Researcher: The starting design is a nanobody against a DUF4873 domain-containing protein from Streptomyces, with each chain numbered sequentially.

Target: MTTYDGPATVTAGGTEYEVTARLTSTSTEWYGSLDVPDGEAAWAIFNTDDHTLRIGDREASFVAQGAGTDMDIQGSGRPPFGS

Starting design: EVQLVESGGGLVQAGESLRLSCAASGSIPPIYVIGWYRQPPGKQREGVAAIDSYDVTIYAESVKGRFAISKANAKNTVYLQMNSLRPEDTAVYYCKVAQRTSIYWGQGTQVTVSS

Structure prediction before any mutation:
Amino acid sequence: MTTYDGPATVTAGGTEYEVTARLTSTSTEWYGSLDVPDGEAAWAIFNTDDHTLRIGDREASFVAQGAGTDMDIQGSGRPPFGS
Amino acid sequence: EVQLVESGGGLVQAGESLRLSCAASGSIPPIYVIGWYRQPPGKQREGVAAIDSYDVTIYAESVKGRFAISKANAKNTVYLQMNSLRPEDTAVYYCKVAQRTSIYWGQGTQVTVSS
């Protein structure tokens, strides 16, 4: 079980948004929440199907599970954090 | 697994109202976001409105004050009330559910607004 609390970048619709992520990974999944900077960024995430979360030089897809600036997410594939 | 069926579309005159329904079948998870998107003729699909499991709502600027999204949890159904319709609202309207690792789309329902 690994955690990450810090800055991250969301790419939605070809535009990058700086967010703060509070994430957890287990042996089978990764998930957590994003603190999205404003309503424009939250709308952009809602308005696109493909999102990636980047931390350092690693990135992974996720599914947004919320509609506001404090947004739950469920990760797809390998987490973009941890060892 | 979730299946989504939209209904309520049709042909209306500008200024009239329609109510779209998105009925979900299958297991409904406790955490989700469900939304309406539309694809106007010859354009890319765009977001219209969304509601999450905590009843937080968001709307495209072009529909604020005219459209209202709501849900009836007992029926596993989400509604889009569309008032003061304009020809620019003409599109195929789709519902989408995002939950956990999965995204599900409905087949779409046509809304046509004549002037």
């Amino acid at each position: 079980m690994t955690t990450y609390d810090g800055p991250a970048t969301v790419t939605a619709g070809g535009t990058e948004y700086e967010v703060t992520a509070r994430l957890t990974s287990t042996s089978t999944e990764w998930y957590g929440s994003l603190d999205v900077p404003d309503g424009e960024a939250a709308w952009a995430i809602f308005n696109t199907d493909d999102h990636t979360l980047r931390i350092g030089d690693r990135e992974a897809s996720f599914v947004a599970q919320g509609a506001g600036t404090d947004m739950d997410i469920q990760g797809s594939g390998r987490p973009p954090f941890g060892s | 697994e979730v299946q989504l069926v939209e209904s309520g579309g049709g042909l209306v005159q500008a200024g009239e109202s329609l109510r779209l329904s998105c009925a979900a079948s299958g297991s409904i998870p406790p955490i989700y976001v469900i939304g309406w998107y539309r694809q106007p003729p010859g354009k890319q699909r765009e977001g219209v409105a969304a509601i999450d499991s905590y009843d937080v709502t968001i709307y495209a600027e072009s529909v604020k004050g005219r459209f209202a999204i709501s849900k009836a949890n007992a029926k596993n159904t989400v509604y889009l009330q569309m008032n003061s319709l304009r020809p620019e609202d003409t599109a195929v309207y789709y519902c989408k559910v995002a939950q956990r690792t999965s995204i599900y789309w409905g087949q779409g329902t046509q809304v046509t607004v004549s002037s």

How does it sit?

Modeller: Every structure and outcome here is a computer prediction, not a measurement. Binder Tyr37, Ala50, Ile58 and Ala60 cover a helical patch at target Trp43 and Phe46. Binder Ile31, Val33 and Asp52 meet the target loop from Gln65 to Ala67. In CDR3, Lys96 and Arg100 form salt bridges with target Asp49 and Glu29, respectively.

Researcher: The first step combines V33S, Y59I and T101N. Val33 in CDR1 rests on target Gln65 and Gly66, Tyr59 in CDR2 grazes Trp43, and Thr101 in CDR3 lies against Gln74. Would binding suffer?

Modeller: Yes, predicted binding would suffer, and no reliable pose emerges. Serine may offer the loop too little nonpolar surface, but the three replacements can't be separated.

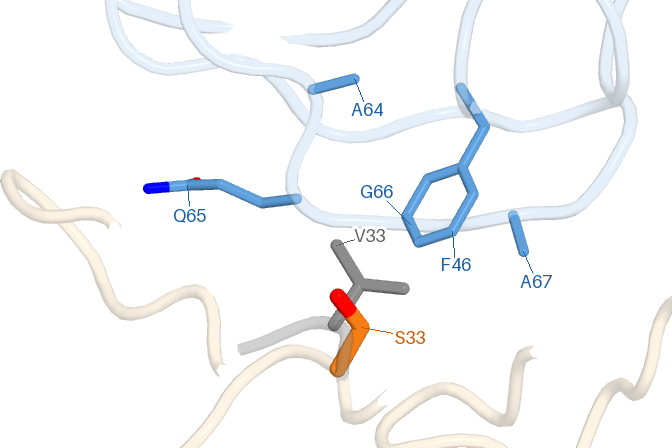
V33S near target Phe46 and Ala64 to Ala67, with the old side chain gray, the new one orange and target residues blue. Only one of the repeated predictions is pictured each time, with dashes for its possible hydrogen bonds; the description keeps to bonds found in a majority of the models.

Researcher: Is binding gained or reduced with V33L alone, at that same contact with target Gln65 and Gly66?

Modeller: Gained, in the prediction. Leu33 keeps both contacts and reaches target Ala67, which binder Val56 now also touches. The longer hydrophobic side chain probably fills the space against the loop better. This becomes the running best.

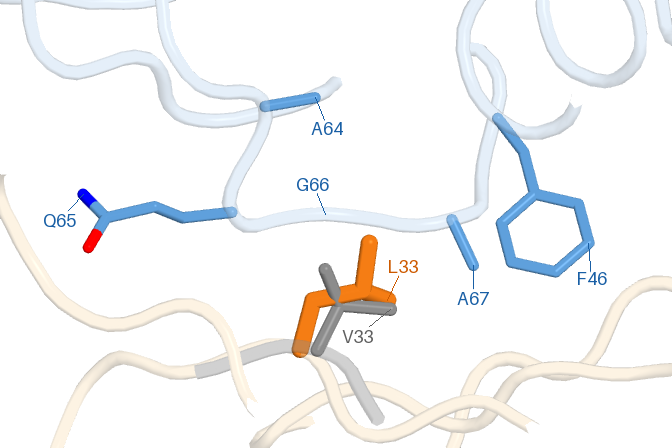
V33L near target Phe46 and Ala64 to Ala67.

Researcher: Asp52 in CDR2 sits against target Gly66 and Ala67, hydrogen-bonding to the Ala67 backbone. Does D52E leave binding intact?

Modeller: No, it severely impairs predicted binding, leaving no dependable pose. The charge is unchanged, so the extra methylene probably pushes the carboxylate out of position for that bond.

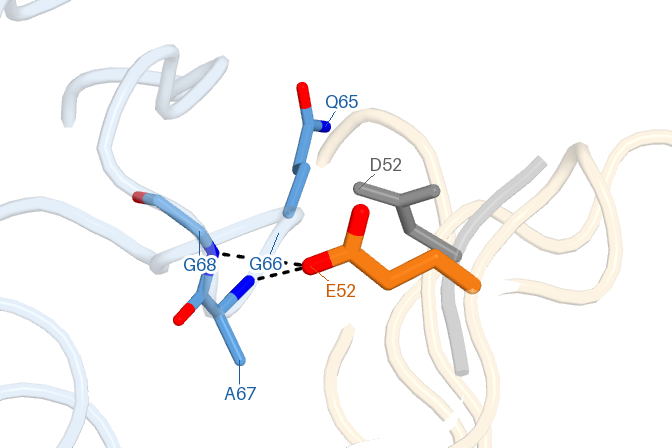
D52E beside target Gln65 to Gly68.

Researcher: True or false: D52E with A98M would cost the running best some binding. Ala98 in CDR3 only brushes target Val63, Ala64 and Gln65.

Modeller: True, much of the predicted binding is lost, and the pose is uncertain. D52E alone could account for that, and methionine doesn't rescue it.

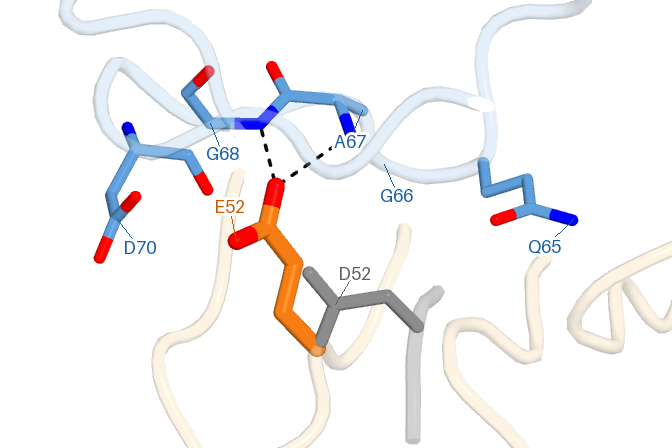
D52E with target Gln65 to Gly68 and Asp70.

Researcher: Ile31 in CDR1 leans on target Gln65, while Lys96 by now hardly reaches Asp49. If I31K and K96S were made, would binding suffer?

Modeller: No, it is predicted to improve, and both are carried forward. Lys31 forms a salt bridge with target Asp72. Ser96 has no lasting contact, and binder Arg100 loses a backbone hydrogen bond to Gln65. The new charge pair is a plausible reason, though neither replacement is isolated.

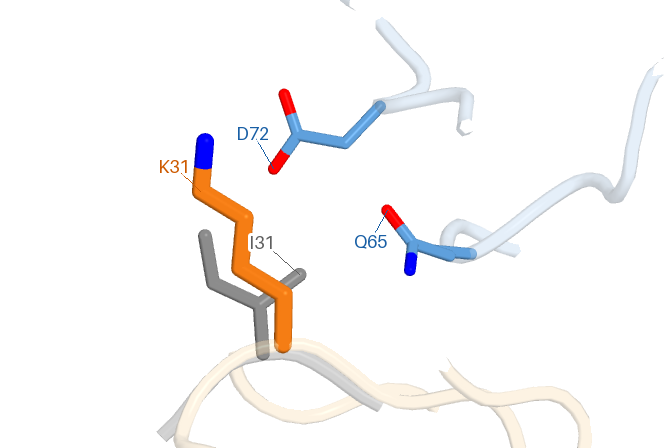
I31K with target Gln65 and Asp72.

Researcher: Leu33 covers the target loop, and in CDR2, Ala50 touches Phe46 and Val56 touches Ala67. Is binding gained or reduced with L33T, A50L and V56D?

Modeller: Sharply reduced in the prediction, with no convincing pose. Threonine may underfill its site, leucine may crowd Phe46, and aspartate puts a charge at a nonpolar contact. Any could be responsible.

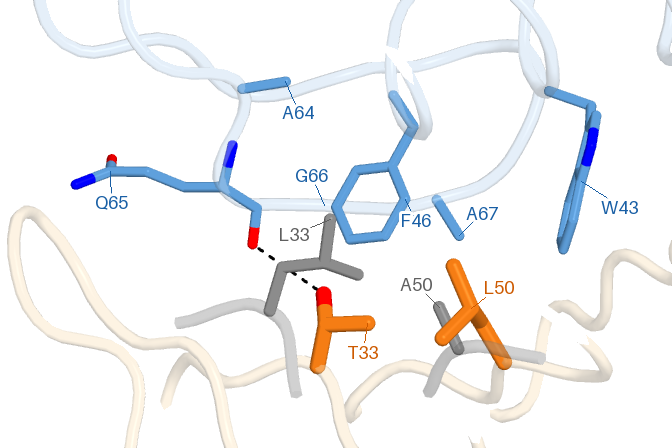
L33T and A50L with target Trp43, Phe46 and Ala64 to Ala67.

Researcher: Tyr32 in CDR1 skims target Gln65, and Asp52 still bonds to Ala67. Does Y32T with D52E leave binding intact?

Modeller: No, modelled binding falls steeply and the pose is unresolved. With D52E present, this says little about Thr32.

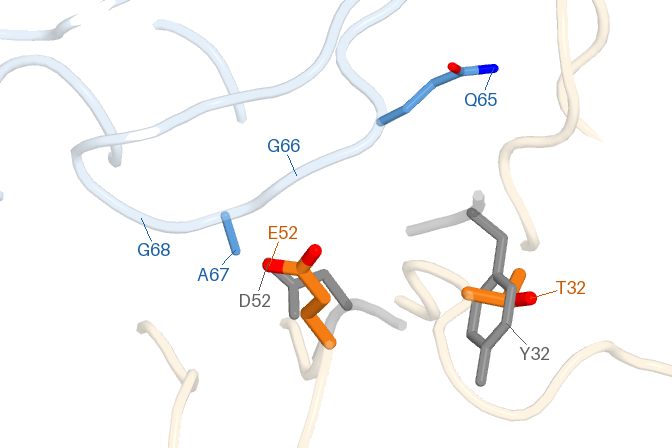
D52E and Y32T near target Gln65 to Gly68.

Researcher: True or false: A98V, where alanine lightly meets target Val63 to Gln65, would cost some binding.

Modeller: True, predicted binding drops. Val98 does pack against target Val63, so the contacts don't explain the loss. Its branched side chain may fit awkwardly.

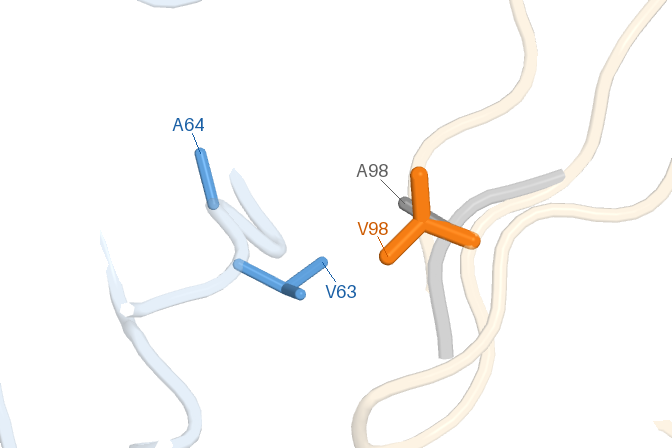
A98V beside target Val63 and Ala64.

Researcher: Gly35 in CDR1 just reaches target Phe46, and Val56 rests on Ala67. If G35I and V56R were made, would binding suffer?

Modeller: Yes, heavily, by the prediction, and no trustworthy pose remains. Isoleucine may need room that glycine left free, or arginine may suit the nonpolar contact poorly.

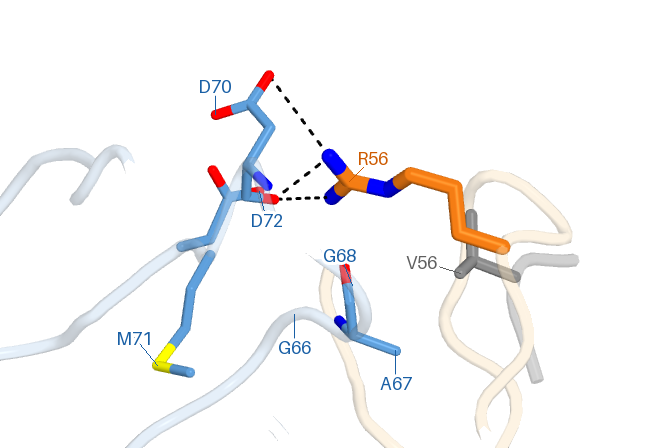
V56R with target Gly66 to Gly68 and Asp70 to Asp72.

Researcher: Is binding gained or reduced with L33Y, Y59V and A98T? Leu33 lies along the target loop, while Tyr59 grazes Trp43 and Ala98 grazes Val63 to Gln65.

Modeller: Predicted binding is greatly reduced, without a settled pose. Tyrosine may be too bulky, and threonine is branched like the valine tried at 98, but their effects are entangled with Y59V.

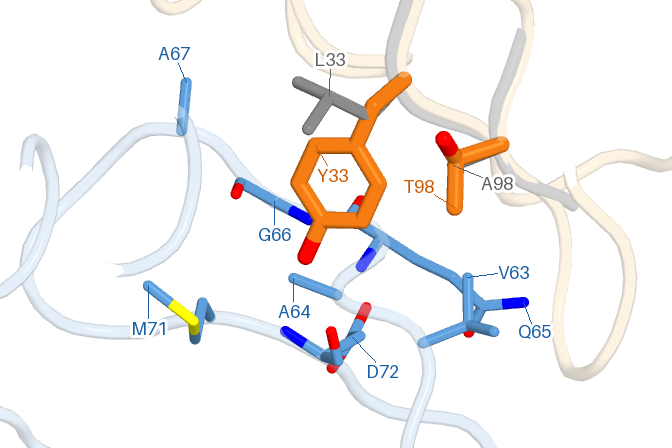
L33Y and A98T laid onto the earlier design's pose, near target Val63 to Ala67, Met71 and Asp72.

Researcher: Pro29 in CDR1 has no stable target contact, Arg100 pairs with Glu29, and Thr101 now only brushes Val63, Gln74 and Gly75. Do P29S, R100G and T101R leave binding intact?

Modeller: Yes, and they improve predicted binding, giving a new running best. Ser29 has no stable contact either. The salt bridge goes, but the Gly100 backbone hydrogen-bonds to target Gln65, while Arg101 bonds to the Thr28 backbone and lies against Gln74. Glycine's flexibility may let CDR3 settle as arginine reaches farther, though the credit belongs to the set.

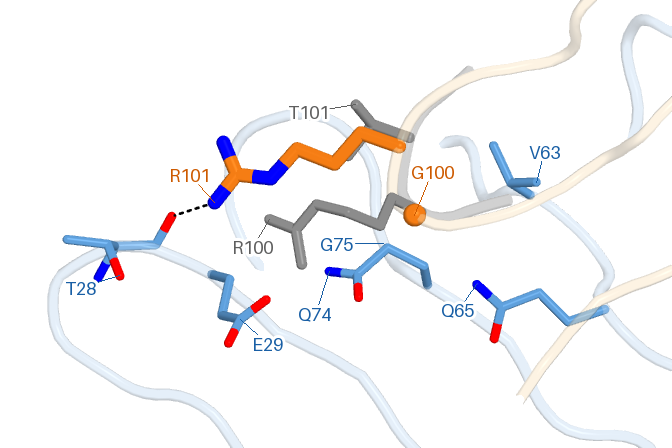
T101R and R100G with target Thr28, Glu29, Val63, Gln65, Gln74 and Gly75.

Researcher: True or false: V56I, at the contact with target Ala67, would cost some binding.

Modeller: False, predicted binding is retained at about the same level. Ile56 makes the same contact, so the extra carbon seems to add little. The running best keeps valine.

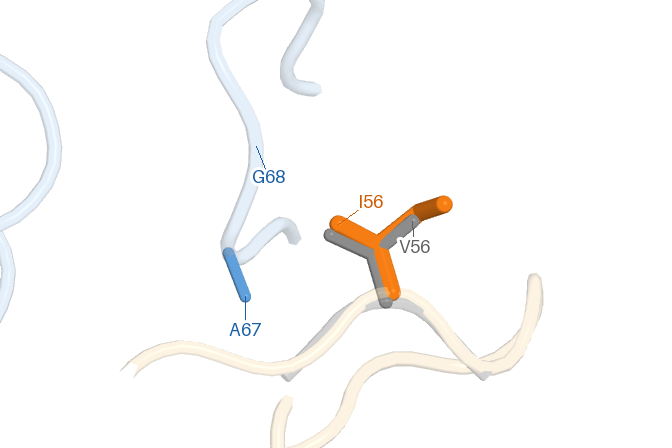
V56I beside target Ala67 and Gly68.

Researcher: Tyr32 skims target Gln65, Leu33 covers the loop, and Tyr54 in CDR2 scarcely meets Asp72. If Y32Q, L33I and Y54W were made, would binding suffer?

Modeller: Yes, the predicted loss is large, with no firm pose. Isoleucine branches closer to the backbone than leucine and may fit less well, but either aromatic replacement could also matter.

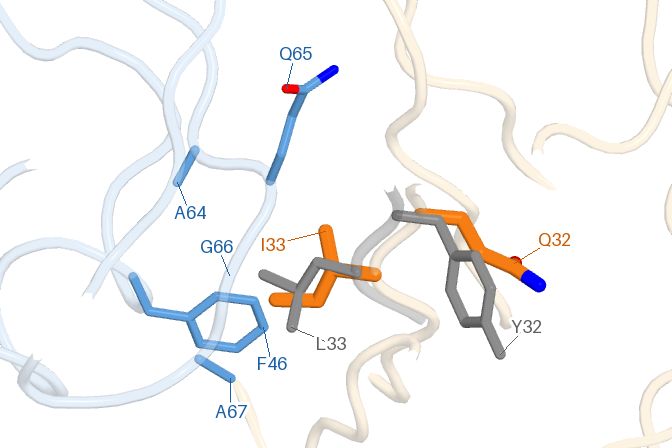
L33I and Y32Q near target Phe46 and Ala64 to Ala67.

Researcher: Is binding gained or reduced with A98M alone, replacing alanine's faint contact with target Val63 to Gln65?

Modeller: Strongly reduced, as modelled. Met98 reaches target Phe46, while binder Asp52 stops packing against Ala67. The long side chain may shift the binder, which, together with A98V, suggests little room here.

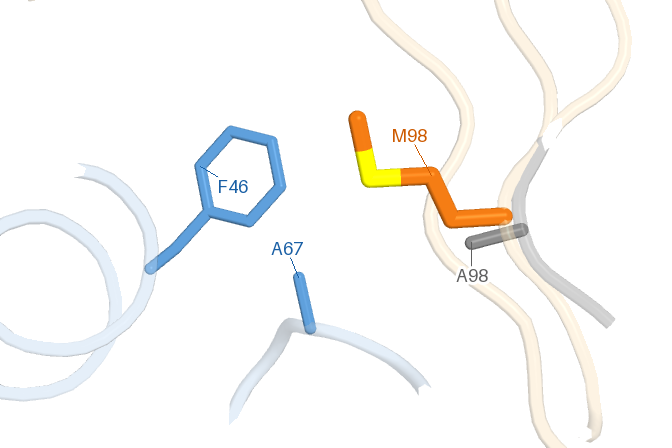
A98M with target Phe46 and Ala67, the old binder laid onto the new pose.

Researcher: Does D52M leave binding intact, given aspartate's contact with target Gly66 and its bond to Ala67?

Modeller: No, it badly impairs predicted binding, and no credible pose appears. Methionine is longer and lacks the carboxylate, so it probably can't reproduce that bond.

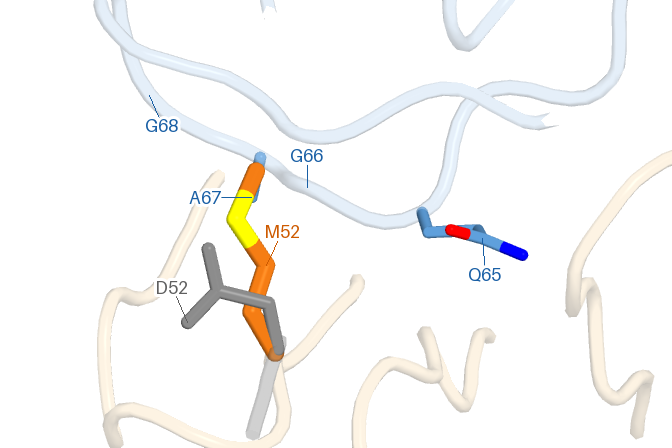
D52M laid onto the earlier design's pose, beside target Gln65 to Gly68.

Researcher: True or false: D52S with V56I, both at residues touching target Ala67, would cost some binding.

Modeller: True, and the predicted cost is large. Ile56 holds its contact, but Ser52 only brushes Gly66 and Ala67 and loses the hydrogen bond. Since V56I alone changes little, serine is the likely cause, probably being too short.

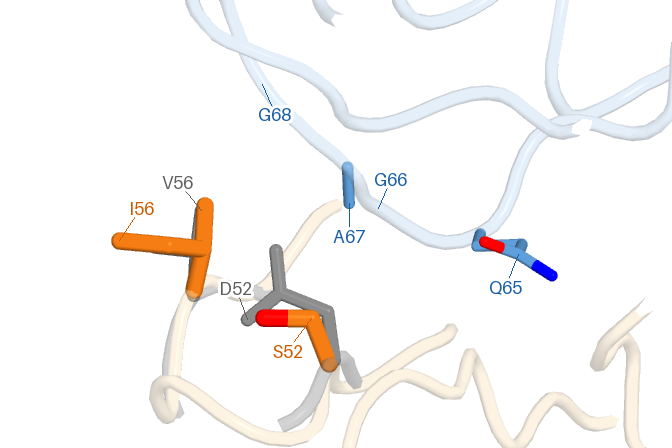
D52S and V56I beside target Gln65 to Gly68.

Researcher: Which design comes out best overall?

Modeller: The one carrying P29S, I31K, V33L, K96S, R100G and T101R. Its modelled interface is confident, and its predicted binding is far better than the start's.

Final design: EVQLVESGGGLVQAGESLRLSCAASGSISPKYLIGWYRQPPGKQREGVAAIDSYDVTIYAESVKGRFAISKANAKNTVYLQMNSLRPEDTAVYYCSVAQGRSIYWGQGTQVTVSS

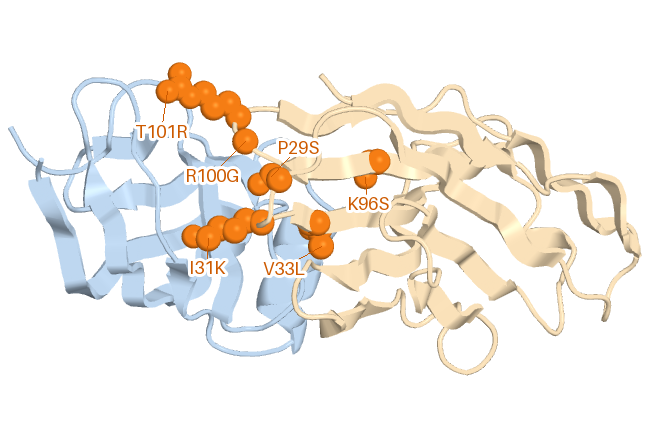
The whole final complex, with the target pale blue, the binder pale orange and side chains that differ from the start as orange spheres.

Researcher: What does this target want from a binder?

Modeller: The predictions favor a close fit to the target loop from Gln65 to Ala67: leucine at binder position 33, valine or isoleucine at 56, and aspartate at 52 for the bond to the target backbone.

At the target helix, the best design keeps Tyr37, Ala50, Ile58 and Ala60 over Trp43 and Phe46, with Tyr37 bonding to the Phe46 backbone and Gly47 to Asn47. Binder Arg45 forms a salt bridge with target Asp49.

Around these, the predictions favor Lys31 against target Asp72, though its salt bridge is absent from the final model, along with Gly100 bonding to Gln65 and Arg101 reaching Thr28 and Gln74. Those three are supported only in combinations. The clearest things to avoid are replacing Asp52, even with glutamate, and enlarging Ala98, even when that adds a contact.